The surface this binder covers on the ribonuclease P protein component is made of helices, loops and exposed strands. It is rich in lysine and arginine, with tyrosines, small polar groups and a few nonpolar side chains set among them.

Target sequence: MKKKYRIKKYSEIDAVYRKRDAKNDSYFAVYQANDPEAKNFRFAMSIGTKYGNAVQRNLIKRRVRMIVSDLQDQFIINKLFLIVIRPKAKQLDYQEIKSKLTLLLKKSKLMENKNAKTL

The binder is an 86-residue minibinder with three helices and an acidic tail.

Starting sequence: MSYAEQGLKLLKEFEKARDDEDLMDNYIVDAYVLIRKYIDEKGGVSESDPEYRLLRRYRRKMVRAYKEFRRENGLEEDEDEDEDDQ

Every structure and every effect on binding described here is computed, not measured. Each round compares a variant with the parent, the best design up to that point, and all substitutions are in the binder.

How does the D85E substitution alter the interaction between binder and target? It leaves the predicted interaction about the same, and the parent stays. Position 85 lies near the tip of the tail, where neither aspartate nor the longer glutamate keeps a steady hold on the target. Binder D25 stops resting against target R6, at no evident cost.

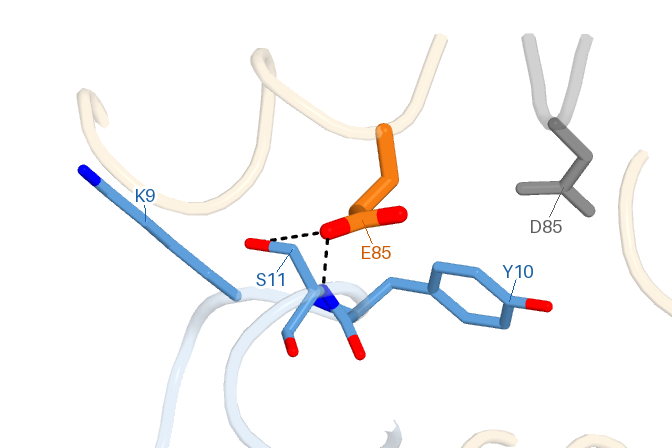
D85E near target K9, Y10 and S11, with the old binder laid onto the new pose, the old side chain in gray, the new one in orange and target residues in blue. The close-ups each come from a single predicted structure, whose polar contacts are dashed; the text follows the consensus of the predictions, so the two can differ.

Could Y66L cost the binder some of its grip? No, the modelled grip tightens, and Y66L is carried forward. The tyrosine in helix 3 hydrogen-bonds to target R6, while leucine gives up that bond and only grazes target Y10. Binder D25, however, gains a hydrogen bond to Y10, so the smaller side chain may help by letting its neighbours settle around that ring.

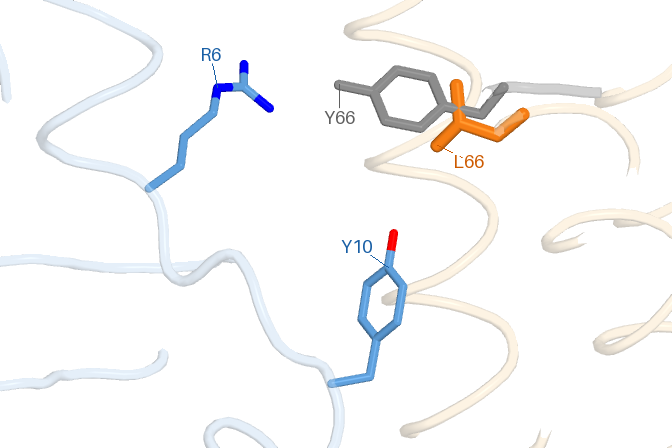
Y66L with target R6 and Y10.

Does D30I strengthen the binder's hold on the target? No, predicted binding gets far weaker, and the parent stands. From helix 2, D30 hydrogen-bonds to target S46 and the backbone of target I47, nestles against I47 and forms a salt bridge with target K61. Isoleucine can make none of these polar links, which probably explains why the variant has no reliable placement on the target.

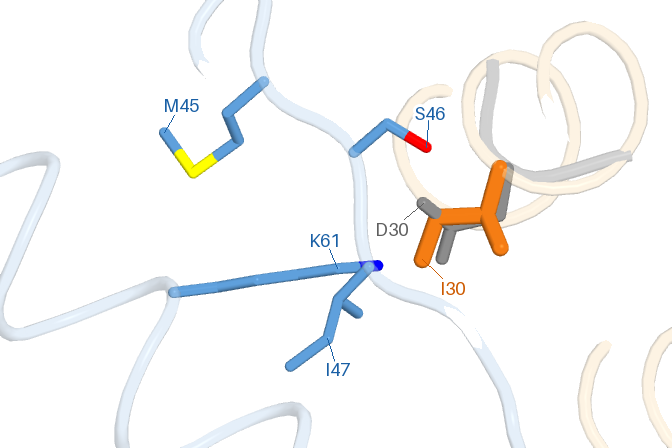
D30I laid onto the parent's pose, with target M45, S46, I47 and K61.

Would a variant with L23F and V33N outcompete the parent? No, it is predicted to lose by a wide margin, and neither substitution is kept. In the parent's helix 2, L23 brushes target N58 and V33 rests against target S46. The variant finds no convincing bound arrangement. Either the added bulk at 23 or the polar amide at 33 could be responsible.

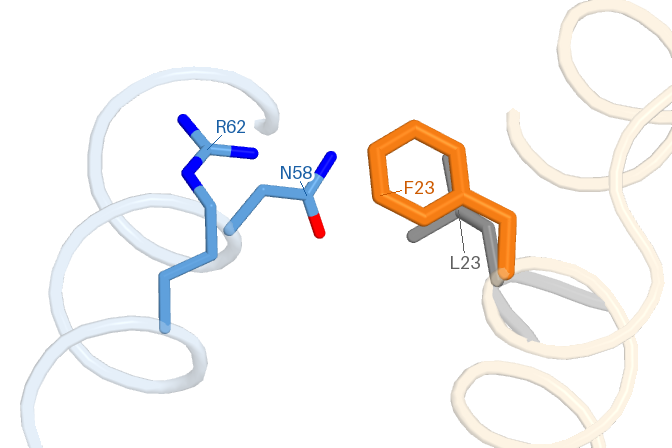
L23F laid onto the parent's pose, beside target N58 and R62.

What do M1E and V63I together do to the interaction? The predicted interaction is enhanced, and both enter the parent. At the binder's N-terminus, methionine and glutamate alike only skim target T49. In helix 3, isoleucine just reaches target Y10 where valine has no lasting contact, while binder R59 comes away from that ring. An extra acid near a basic surface and an extra carbon near Y10 could each help, but their effects cannot be separated here.

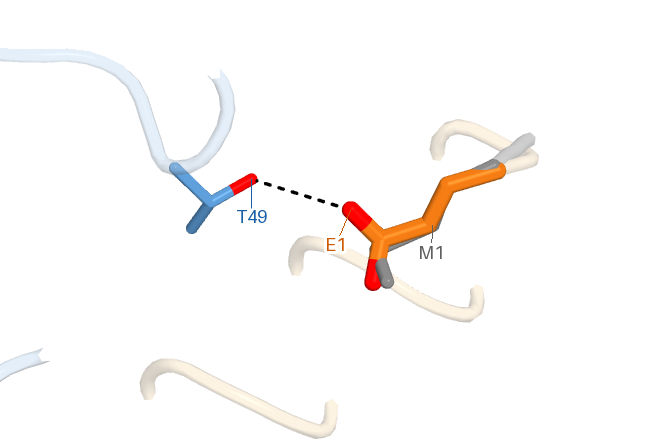
M1E with target T49.

Could L23S with D30L loosen the binder's grip? Yes, the computed grip loosens drastically, and the pair is set aside. No trustworthy pose emerges. Serine shortens a side chain that lightly touches target N58, and leucine removes the carboxylate that engages target S46, I47 and K61. The D30I result makes position 30 a suspect, although L23S may contribute.

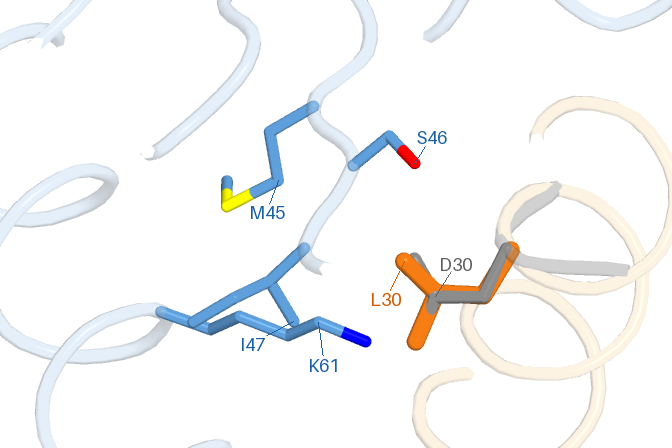
D30L laid onto the parent's pose, among target M45, S46, I47 and K61.

Does D30A give the binder a stronger hold? No, binding is predicted to be much weaker, so D30 stays. Alanine is small and well suited to a helix, yet this variant also lacks a dependable pose. That points to the missing bonds with target S46, I47 and K61, more than to crowding, as the trouble with nonpolar residues here.

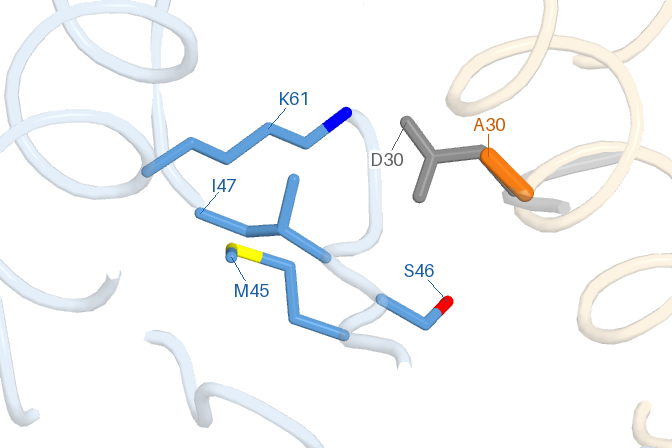
D30A laid onto the parent's pose, facing target M45, S46, I47 and K61.

Would the E13L variant beat the parent to the target? No, the prediction is that it would lose, and it is dropped. In helix 1, E13 lies against target A54 and forms a salt bridge with target R57. Leucine touches both but cannot pair with the arginine's charge, a likely source of the loss. Binder D40 also loses a hydrogen bond to target Y17, and added contacts with target T49 and N58 do not compensate.

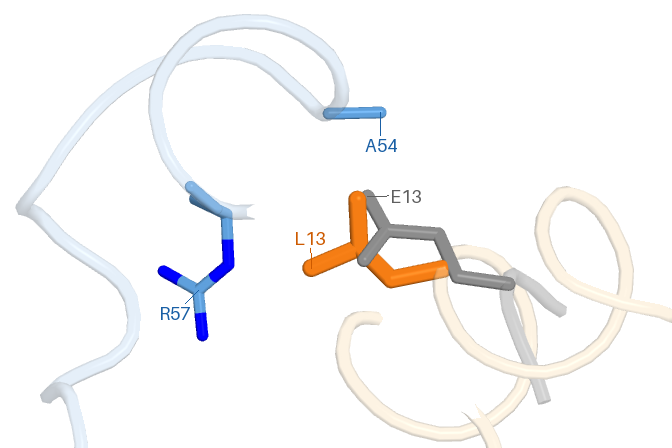
E13L with target A54 and R57.

How does E77I affect the interaction? In the model it is essentially unaltered, and the parent is retained. Exchanging an acid for a branched hydrocarbon is a large chemical change, but at this tail position neither side chain stays in touch with the target.

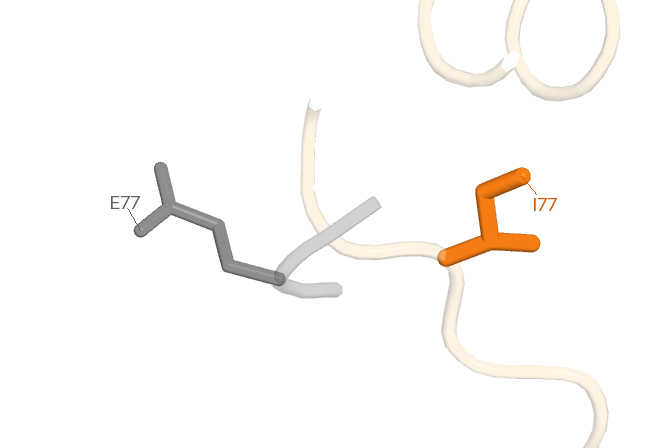
E77I with the old binder laid onto the new pose and no target residue close enough to draw.

Could N26K take away some of the binder's grip? Yes, the predicted grip slackens greatly, and N26 remains. This helix 2 asparagine sits against target K61. A lysine would put one positive charge beside another, and that repulsion may be why the variant has no well-defined position on the target.

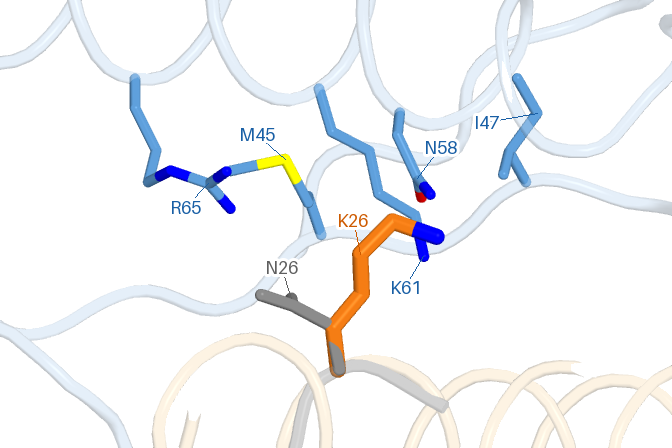
N26K laid onto the parent's pose, with target M45, I47, N58, K61 and R65.

Does N26R strengthen the hold? No, modelled binding gets weaker, and the parent is unchanged. The binder adopts a different pose, in which position 26 leaves target K61 to lie against target M66 and form a salt bridge with target D70. As with lysine, a positive charge seems ill suited to the original spot, and the new pairing does not make up for the move.

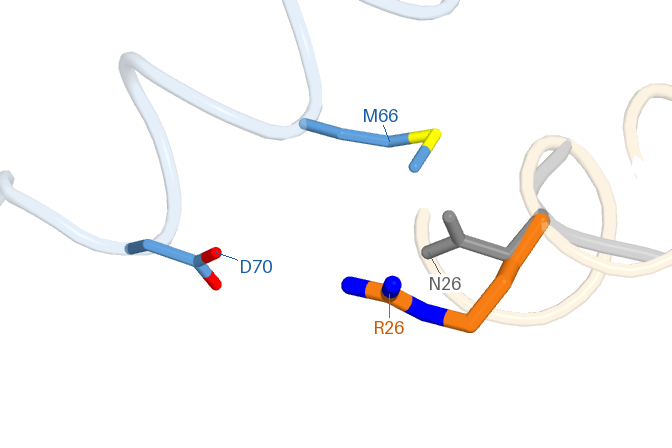
N26R with target M66 and D70, the old binder laid onto the new pose.

Would the Y32T variant outcompete the parent? Yes, it is predicted to win by a wide margin, and it becomes the parent. Threonine in helix 2 lies against target I13 and D14, just as tyrosine does. The differences appear nearby, where binder V33 and K37 now press on target Y17 and binder D40 loses its hydrogen bond to it. Removing the bulky ring plausibly lets the helix sit more snugly.

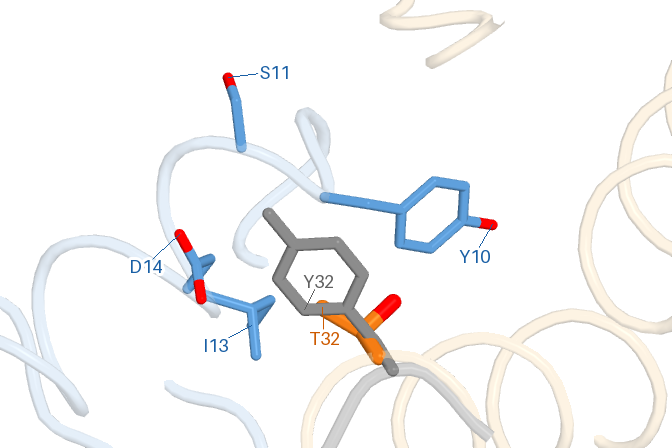
Y32T with target Y10, S11, I13 and D14.

How do L23Y and I63L change the interaction? They leave it about level in the prediction, and neither is carried forward. Tyrosine 23 meets target N58 more fully than leucine does and adds a hydrogen bond to target R62. At 63, either isomer leans on target Y10. The added contacts bring no clear benefit, and the structure does not show why.

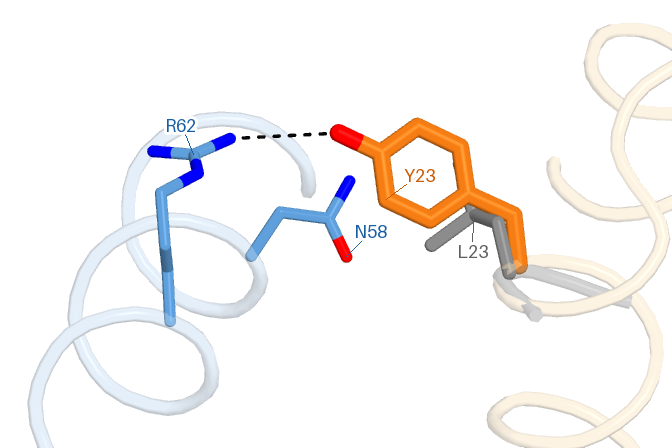
L23Y with target N58 and R62.

Could D30E cost the binder any grip? Yes, the grip is expected to loosen, so aspartate is kept. Glutamate preserves the salt bridge with target K61 and still touches target S46 and I47, but its hydrogen bonds to them are missing. Although binder N26 gains a hydrogen bond to K61, the longer acid appears to fit this site less comfortably.

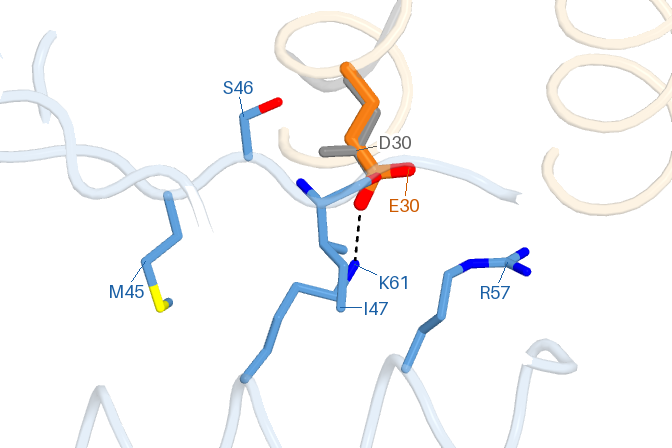
D30E with target M45, S46, I47, R57 and K61.

Does combining D22Y with D30E strengthen the hold? No, computed binding is weaker, and both are discarded. In helix 2, D22 only grazes target R6, whereas tyrosine lies against target R6 and R65, and binder E21 gains a salt bridge with R6. This time E30 keeps the aspartate's hydrogen bonds and salt bridge, so the contacts do not explain the loss. Strain in the longer side chain is one possibility, and a cost from D22Y is another.

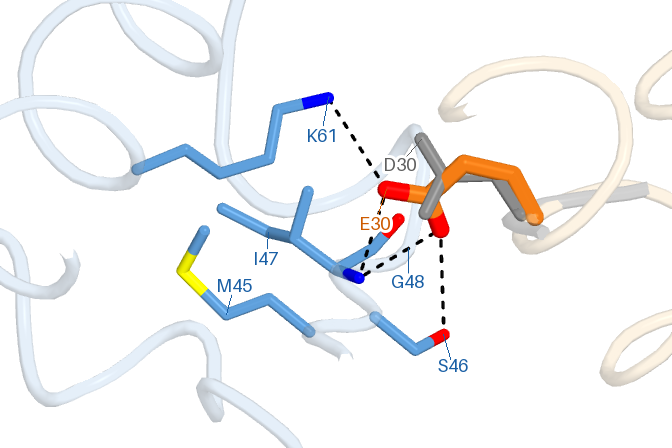
D30E with target M45, S46, I47, G48 and K61.

Would the R36K variant win the target from the parent? No, it is predicted to lose heavily, and R36 stays. Both side chains reach from helix 2 to form a salt bridge with target D14 and touch target Y17, but lysine no longer rests on target R18 while remaining near its like charge. Binder T32 also parts from target I13 and D14, and binder K37 from Y17. New contacts from binder V33 to target L82 and binder D40 to Y17 do not offset this. Arginine's broad, flat end may help seat this whole stretch.

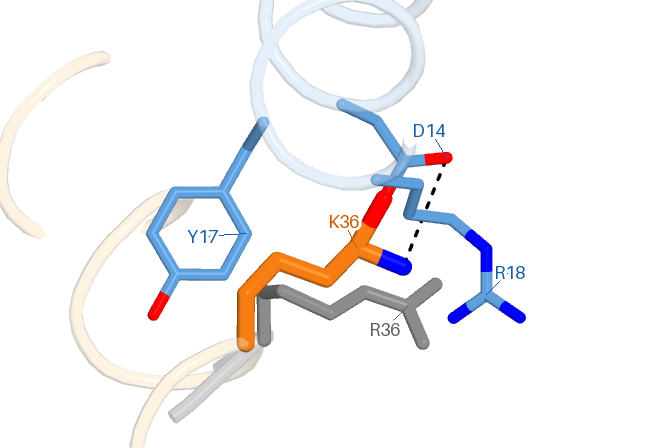
R36K with target D14, Y17 and R18.

What effect do R70Y and D82Y have on the interaction? The modelled interaction is diminished, and the parent stands. R70Y removes a helix 3 charge close to the similarly charged target R6, leaving a faint contact. In the tail, D82 hydrogen-bonds to the side chain and backbone of target S11, whereas tyrosine merely brushes target K8. Losing those bonds may outweigh any relief of repulsion, though neither substitution is tested alone and other contacts shift too.

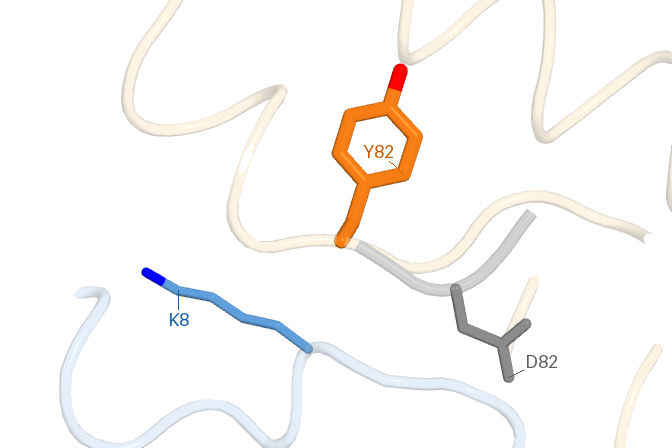
D82Y with target K8, the old binder laid onto the new pose.

Could Q6E weaken the binder's grip? No, the predicted grip stays much as before, and the parent keeps Q6. This helix 1 glutamine skims target T49 and K50, while glutamate settles against T49 and hydrogen-bonds to its side chain and backbone. Those bonds may do little more than replace ones made with water.

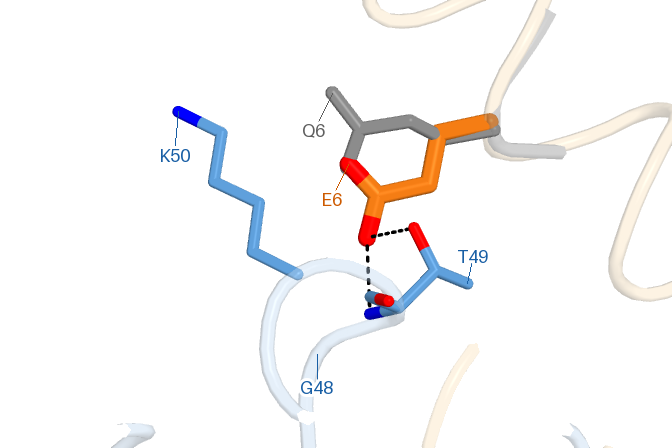
Q6E with target G48, T49 and K50.

Does D30T make the binder hold on more strongly? No, predicted binding is far weaker, and the substitution is not kept. Threonine still touches target I47 and hydrogen-bonds to its backbone, but loses the bond to target S46 and the salt bridge with target K61. Elsewhere, contacts with target T49 and A54 are lost as others form with target R65 and M45. A neutral hydroxyl seems to do only part of the carboxylate's work.

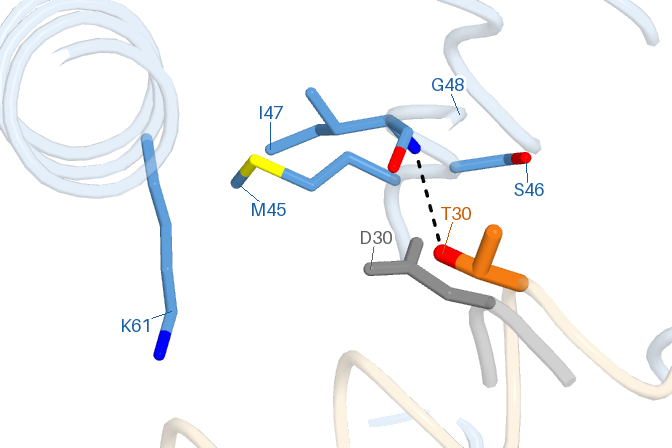
D30T with target M45, S46, I47, G48 and K61.

The best design of the series carries M1E, Y32T, V63I and Y66L. It is predicted to bind far better than the starting design, and its interface is modelled with confidence.

Final sequence: ESYAEQGLKLLKEFEKARDDEDLMDNYIVDATVLIRKYIDEKGGVSESDPEYRLLRRYRRKMIRALKEFRRENGLEEDEDEDEDDQ

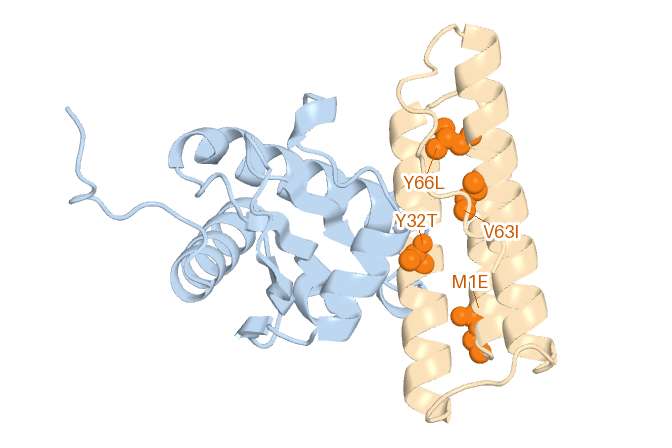
The whole final complex, with the target in pale blue, the binder in pale orange and the side chains that differ from the start as orange spheres.

What does this target want from a binder? The predictions favor an interface carried by helix 2, with aspartate at 30 to engage target S46, I47 and K61 together. Both charge and length seem to matter, since glutamate falls behind and the neutral replacements fall much further. They also favor arginine over lysine at 36, against target D14, Y17 and R18, and compact threonine over tyrosine at 32, with binder V33 and K37 lying on Y17. At 26, beside target K61, neutral asparagine fares better than either lysine or arginine.

Around that core, the predictions favor glutamate at 13 to pair with target R57, and aliphatic side chains at 63 and 66 near target Y10. The evidence for acids at 1 and 82 is less direct, because each is changed only alongside another position. Positions 6, 77 and 85 tolerate the substitutions tried. The changes they argue against are removing the carboxylate at 30 or 13, adding positive charge at 26, putting a bulky ring at 32 and shortening the arginine at 36. On this surface, neither a conserved charge nor an extra hydrogen bond guarantees a better prediction.